Substitutions in a minibinder against a Fido domain-containing protein

The starting design is a helical minibinder of 81 residues that lays its first helix against a Fido domain-containing protein from Candidatus Paceibacterota. All structures, and the direction of every change in binding, are computed predictions without experimental confirmation.

Target sequence: MSGLIFLSLEEIIVIHEKMVGVGGGSTGICDITLLHAAIERPKASFAKRALYPTIWLQAAALMQSLVKNHPFIDGNKRTAFFGSMRFLSRNGWLLTATNAAVVTFVLEVETKNLEVTEIAAWLKKNCKLTKNNHPSSPI

Starting design: MEFSYEQEFALQKLYLFIVFAPPDFPDPEKYRKALRKALKEVLEELGEEGLEAYLDEKAASDSPGQKEAVRAIREFLRKIN

The predicted pose of the binder on its target:
């Protein structure tokens, strides 16, 4: 887990507000406790072991939690996507799927009740590294 | 005017790329390419006339957030001409 940049509560709230600003809708938070739980879930551990040990599982946990916890009045699915996209981009990964494929997939997270592992597999298949890793990088 | 979910998504993506100009984005050139790609996607979904109609409608709204989004998008369009 070390070296990863996780999103703060404040960053997610800013993403939500900007997104709702463009498309319309209410900016309110239905449940701040559920929002905080979603933001912290990627870092969760049990018995000192990470529950989401890969970036893909971490992005998937964030996405699933925002979709399913429904912490905002409006824009929960879009915030889940853009929040996960921001998390991945801060850590060097850019989604490559078409906008239509993303819209379909994010809807399926809710309608088909996708598991974190299924979401992680989709994200891994649909991302590429945005920065050149240095050739002299150890290991 | 009614916009499809795909049209709204493309516009939201463009706006977020504009306003999240990143001190922490790892590759500024890749960021600029992503921004141009996001604009291309908006134009594919709406056309130039559709984009201008969208911006006019949002500029006329009572929403400060929508007015700010219109200003940001119009400033971006001016800069790339």
């Amino acid at each position: 887990m070390s070296g990863l940049i996780f999103l703060s509560l404040e960053e997610i709230i800013v993403i939500h507000e900007k997104m709702v600003g463009v498309g319309g809708g209410s900016t309110g938070i239905c449940d701040i406790t559920l929002l905080h739980a979603a933001i912290e879930r990627p870092k969760a551990s049990f018995a000192k072991r990470a529950l989401y040990p890969t970036i893909w599982l971490q992005a998937a946990a964030l996405m699933q939690s925002l979709v399913k916890n429904h912490p905002f009045i409006d824009g929960n699915k879009r915030t889940a996507f853009f929040g996960s996209m921001r998390f991945l981009s801060r850590n060097g990964w850019l989604l490559t799927a078409t906008n239509a494929a993303v819209v379909t997939f994010v809807l399926e997270v809710e309608t088909k009740n996708l598991e974190v592992t299924e979401i992680a597999a989709w994200l891994k298949k649909n991302c590429k590294l945005t920065k050149n890793n240095h050739p002299s990088s150890p290991i | 005017m009614e916009f499809s979910y795909e049209q709204e998504f493309a516009l939201q993506k463009l706006y977020l790329f504009i306003v999240f100009a990143p001190p922490d984005f790892p590759d500024p050139e890749k960021y600029r390419k992503a921004l141009r790609k996001a604009l291309k996607e908006v134009l594919e979904e709406l056309g130039e006339e559709g984009l201008e109609a969208y911006l006019d409608e949002k500029a006329a709204s009572d929403s400060p957030g929508q007015k700010e989004a219109v200003r940001a998008i119009r400033e971006f369009l001016r800069k790339i001409n």

On binder helix 1, Tyr5 and Phe9 share target Val103, while Phe9, Gln12, Lys13 and Leu16 gather around target Phe82. Gln12 also hydrogen-bonds to target Arg78. Nearby, binder Tyr15, Tyr54 and Ala69 converge on target Val22.

The first variant combines p.Glu8Phe, p.Tyr15Leu and p.Tyr54Ile, and is strongly disfavored by the calculation. It has no reliable placement on the target. Glu8 is peripheral, but Tyr15 covers target Lys18 and Val22, and Tyr54 in helix 3 hydrogen-bonds to that valine's backbone, so losing the tyrosines may matter most.

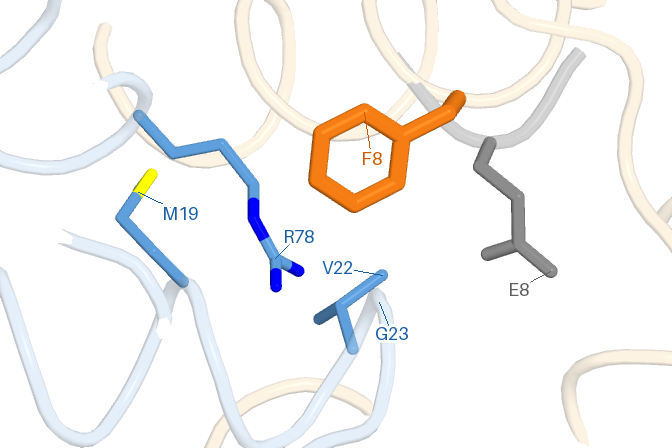
The p.Glu8Phe site, with the old side chain gray, the new one orange, and target Met19, Val22, Gly23 and Arg78 blue. Dashes in these pictures mark polar contacts in a single prediction; some don't hold up in repeat predictions, and the text doesn't count them.

Together, p.Gln12His, p.Lys13Gln and p.Tyr15His give a large predicted loss. The binding geometry becomes uncertain. Histidine may be unable to reproduce the bond from Gln12 to target Arg78, although all three substitutions alter the contact face of helix 1.

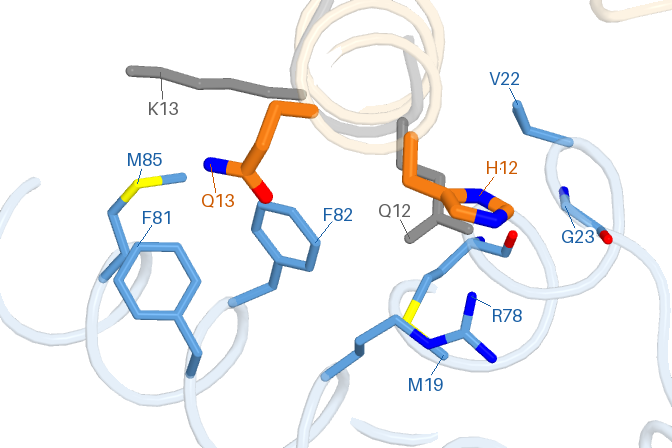
Substitutions p.Gln12His and p.Lys13Gln, overlaid on the earlier pose near target Arg78 and Phe82.

The combination of p.Phe9Ile, p.Glu41Pro and p.Ala69Pro is also heavily disfavored. No dependable complex emerges. Isoleucine removes the ring lying against target Phe81 and Phe82, and the prolines, lacking a backbone amide hydrogen, may distort helices 2 and 4.

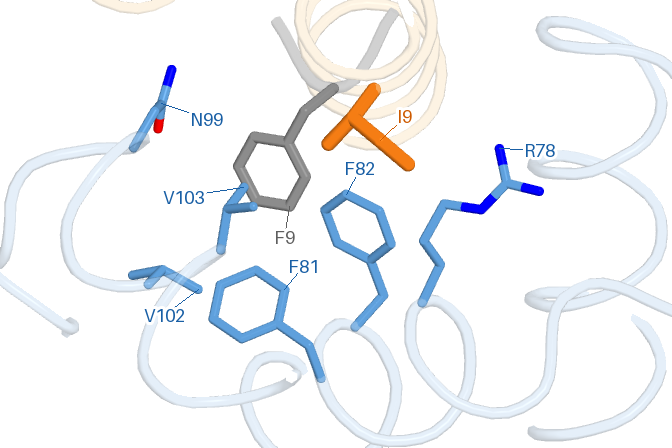
Substitution p.Phe9Ile, overlaid on the earlier pose near target Phe81, Phe82 and Val103.

On its own, p.Lys13Arg yields a predicted gain and becomes the best design so far. Arginine stays against target Phe82 but exchanges lysine's hydrogen bond to target Asn99 for one to the backbone of target Ala97. Its longer reach plausibly suits that backbone carbonyl.

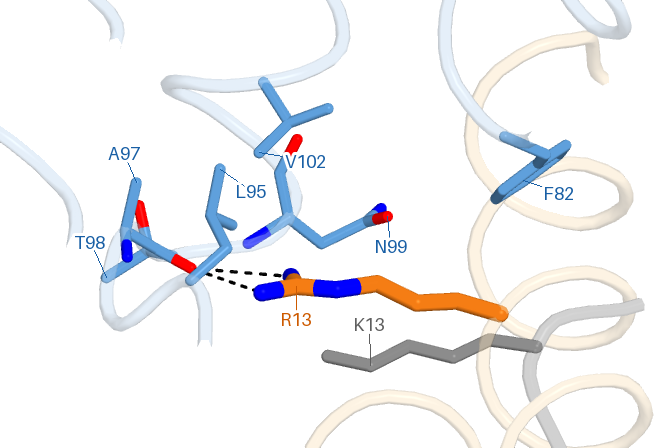
Substitution p.Lys13Arg beside target Phe82, Ala97 and Asn99.

Adding p.Leu16Phe is strongly favored by the calculation, and the substitution is carried forward. Where leucine rests only on target Phe82, phenylalanine also reaches target Met19, Met85 and Arg86. The larger ring appears to fill a mostly nonpolar surface that leucine leaves partly uncovered.

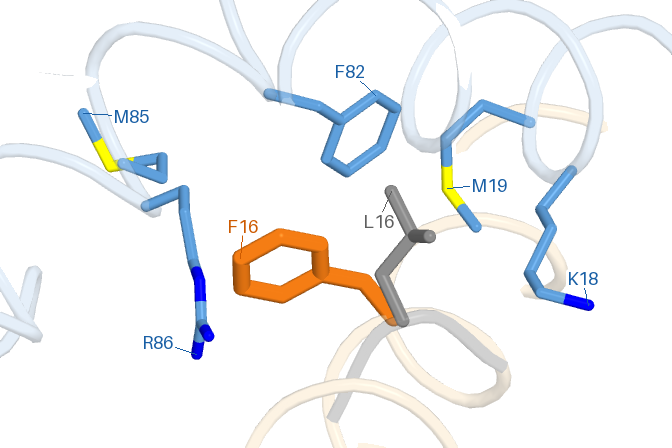
Substitution p.Leu16Phe among target Met19, Phe82, Met85 and Arg86.

With p.Val19Phe, p.Glu45Val and p.Gly65Ser, the prediction is essentially unchanged, and none is kept. Phe19 meets target Lys18 just as valine does, Val45 gives up a hydrogen bond to target Asn99, and Ser65 only grazes the target. Small effects may cancel.

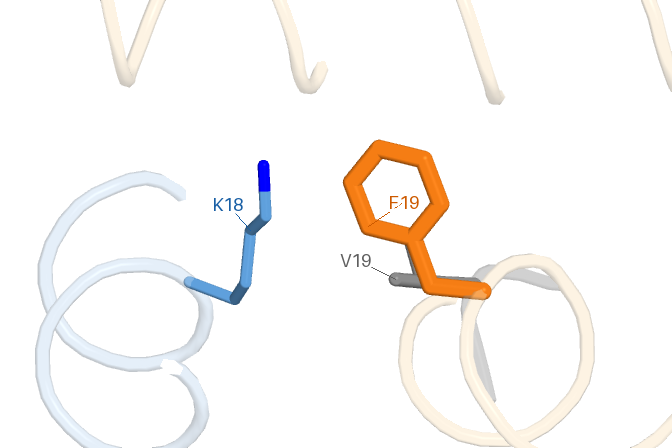
Substitution p.Val19Phe beside target Lys18.

Combining p.Phe9Met, p.Arg13Thr and p.Gly65His brings a predicted gain, and all three enter the best design so far. Flexible Met9 retains the ring's partners except target Phe81, while Thr13 gives up the bond to target Ala97. In helix 4, His65 lies against target Glu17 and Gly21, where glycine offers almost nothing. That added surface may offset the losses, but the individual contributions are unresolved.

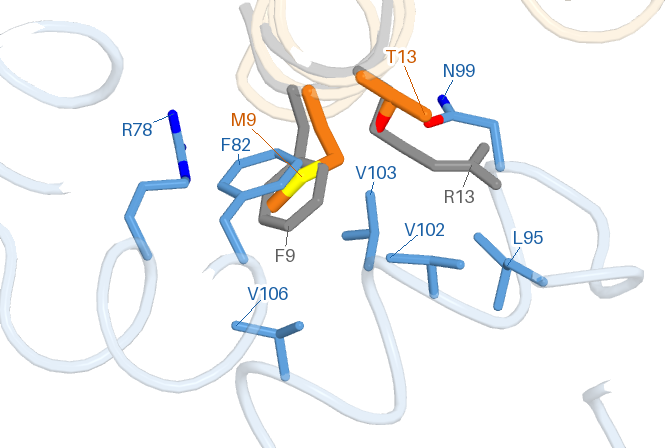
Substitutions p.Phe9Met and p.Arg13Thr near target Phe82, Val102, Val103 and Val106.

The calculation disfavors a variant carrying p.Tyr5Phe, p.Glu8Gln and p.Lys58Leu. Phe5 gains target Val106, Gln8 hydrogen-bonds to the backbone of target Gly23, and Leu58 stays marginal. However, binder Met9 loses target Val102 and Val106, which may outweigh the additions.

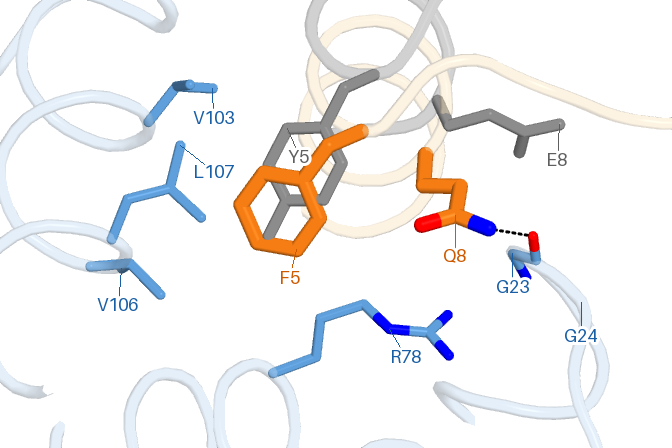
Substitutions p.Tyr5Phe and p.Glu8Gln near target Gly23, Arg78 and Val106.

The single substitution p.Ala69Glu produces a predicted loss. Both side chains touch target Val22 from helix 4. A carboxylate is costly to shield from water, so it probably suits this nonpolar neighbor less well than a methyl group does.

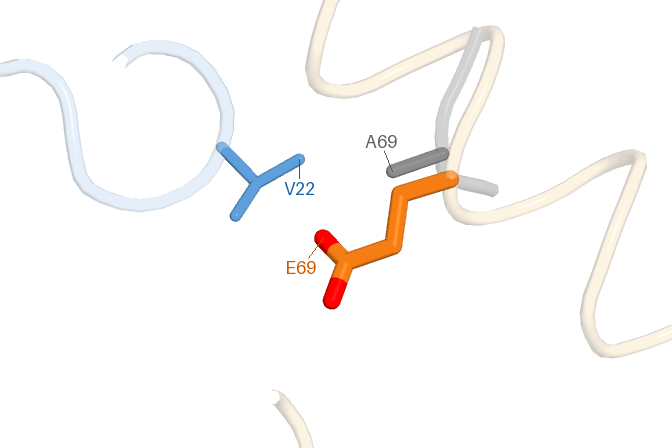
Substitution p.Ala69Glu beside target Val22.

Also in helix 4, p.Gln66Ala is neutral in the calculation and is not adopted. Alanine gives up glutamine's hydrogen bond to the backbone of target Val22, but binder Lys58 now bonds to that backbone and may compensate.

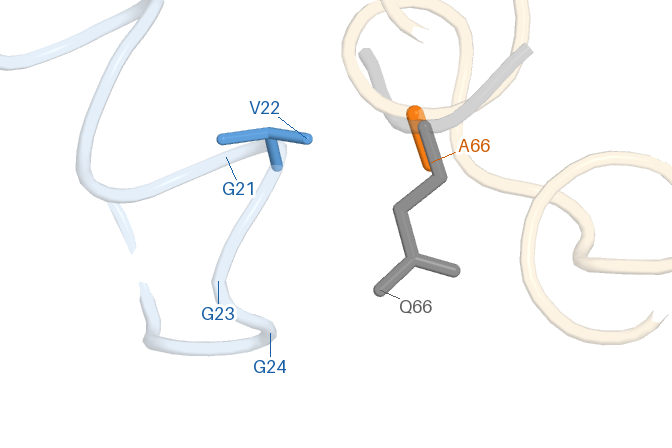
Substitution p.Gln66Ala beside target Gly21 through Gly24.

At the same position, p.Gln66Arg gives neither a predicted gain nor a loss, so glutamine stays. Arginine hydrogen-bonds to the backbones of target Gly21 and Val22. Since both removing and adding bonds here change little, the position seems tolerant.

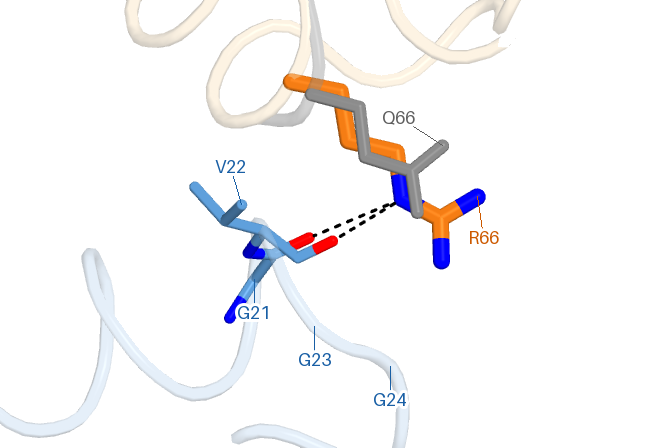
Substitution p.Gln66Arg beside target Gly21 through Gly24.

Introducing p.Glu8Arg, p.Asp27Gly and p.Glu41Pro causes a large predicted loss. The binder shifts, and Arg8 sits near the like charge of target Arg78. Gly27 loses target Thr130, Pro41 loses target Thr98 and Asn99, and binder Met9 and Phe16 shed nonpolar contacts. Repulsion, a looser loop and a disturbed helix 2 could each contribute.

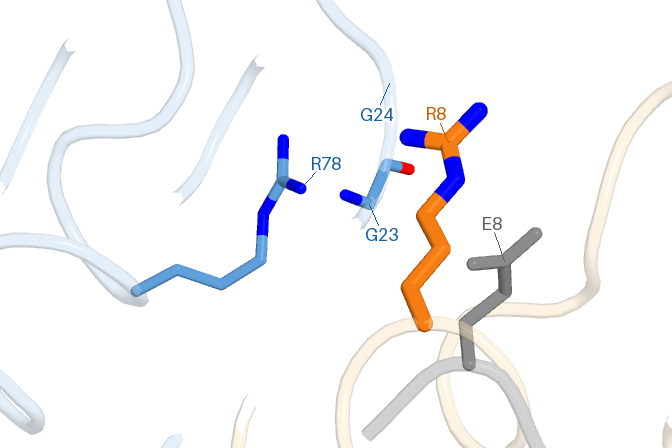
Substitution p.Glu8Arg near target Gly23, Gly24 and Arg78.

The variant with p.Phe16Leu, p.Asp27Tyr and p.Glu41Ala is strongly disfavored. It cannot be positioned with confidence. Removing the Phe16 ring reverses an earlier large predicted gain and is a likely cause, though the replaced acidic residues also contact target Thr130, Thr98 and Asn99.

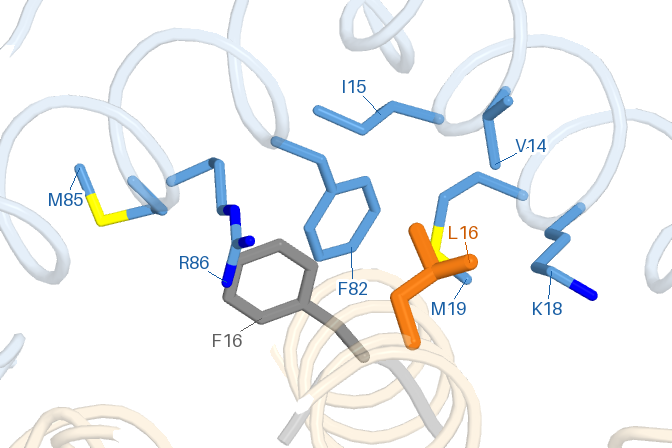
Substitution p.Phe16Leu, overlaid on the earlier pose near target Met19, Phe82, Met85 and Arg86.

In the loop after helix 1, p.Phe25Met leaves the prediction about level and is not retained. Methionine keeps target Leu94 and Thr130 while losing target Gly92, suggesting that a nonpolar chain can stand in for the ring.

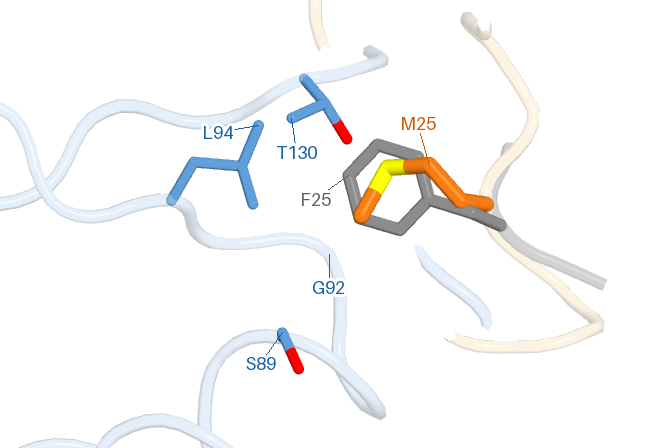
Substitution p.Phe25Met near target Gly92, Leu94 and Thr130.

Back on helix 1, p.Thr13Trp is disfavored by the calculation. Threonine merely brushes target Phe82, whereas tryptophan presses against target Phe81, Phe82, Met85, Leu95 and Val102. Binder Met9 loses target Val106, which could reflect crowding by the rigid ring, but the contacts do not clearly explain the result.

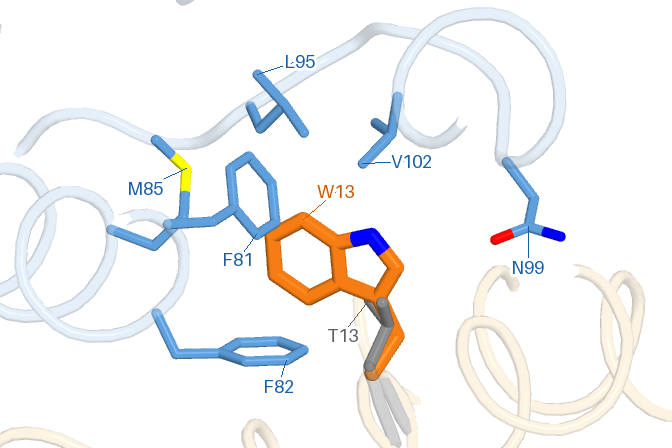
Substitution p.Thr13Trp among target Phe81, Phe82, Met85, Leu95 and Val102.

For p.Ala10Gly, p.Glu68Asp and p.Ala69Ile together, the predicted loss is large. Gly10 loses a backbone hydrogen bond to target Asn99, and the shorter Asp68 loses the salt bridge to target Lys18. Ile69 touches target Gly21 as well as Val22. The missing polar links may be responsible, as may the lower helix propensity of all three replacements.

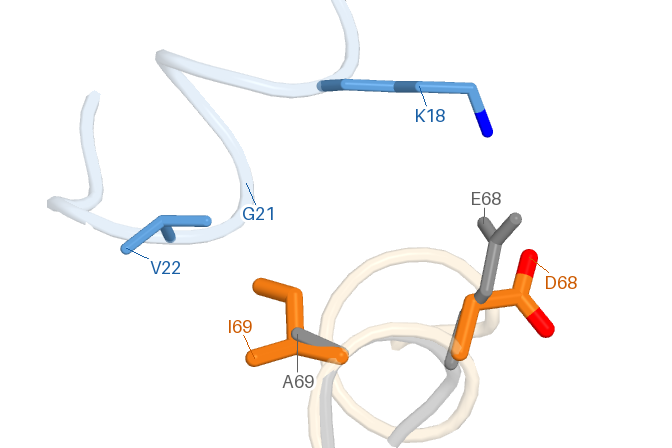
Substitutions p.Ala69Ile and p.Glu68Asp near target Lys18, Gly21 and Val22.

Restoring earlier residues through p.Met9Phe, p.Thr13Arg and p.Phe16Leu is strongly disfavored. Phe9 regains target Phe81 and Arg13 again bonds to target Ala97, but Leu16 falls short of target Met85 and Arg86. Given the isolated comparison at position 16, the missing ring probably accounts for much of the loss.

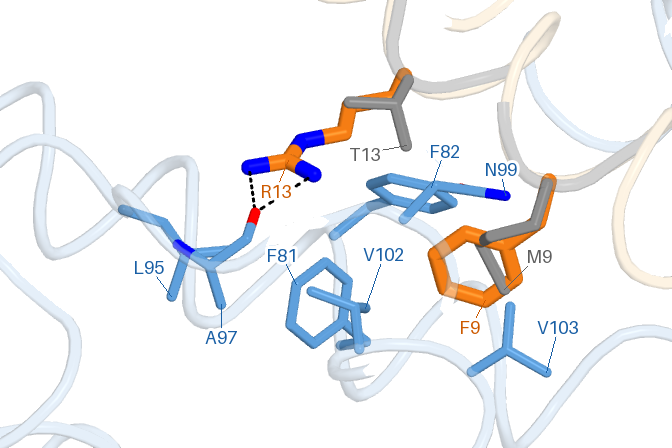
Substitutions p.Met9Phe and p.Thr13Arg near target Phe81, Phe82 and Ala97.

Alone, p.Ala69Pro results in a large predicted loss. With proline replacing the alanine against target Val22, no trustworthy bound arrangement is found. Disruption of helix 4 is a plausible reason and could also explain the earlier variant containing this proline.

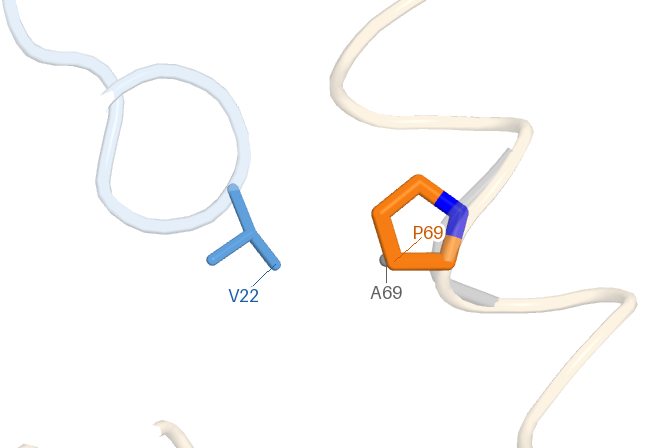
Substitution p.Ala69Pro, overlaid on the earlier pose beside target Val22.

The best design overall carries p.Phe9Met, p.Lys13Thr, p.Leu16Phe and p.Gly65His relative to the start. It shows a large predicted gain over that design and a confidently modelled interface.

Final design: MEFSYEQEMALQTLYFFIVFAPPDFPDPEKYRKALRKALKEVLEELGEEGLEAYLDEKAASDSPHQKEAVRAIREFLRKIN

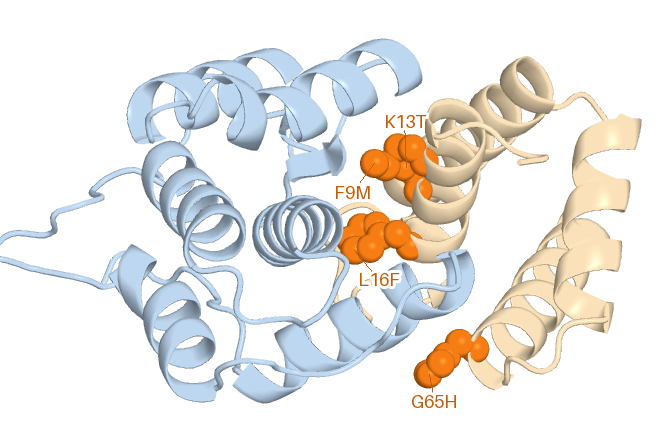
The final complex, with the target pale blue, the binder pale orange and the side chains that differ from the start as orange spheres.

Against this target, the predictions favor a binder whose first helix covers the nonpolar surface around target Phe82. The clearest preference is for phenylalanine over leucine at binder position 16. Position 9 accommodates methionine or phenylalanine against target Val102, Val103 and Val106, and position 13 accommodates arginine or threonine. Binder Tyr5, Gln12, Tyr15 and Phe20 complete this face, while Glu41 and Glu68 make polar links to target Asn99 and Lys18, although none of these is tested alone.

At the edges, the calculation favors a small, uncharged alanine at binder position 69, accepts His65 as part of a favored combination, and tolerates the changes tried at positions 25 and 66. It argues against helical prolines, tryptophan at 13, glutamate at 69 and, less certainly, a positive charge beside target Arg78. Additional contacts alone do not ensure a predicted gain, and several disfavored variants add them while loosening the nonpolar packing of binder Met9.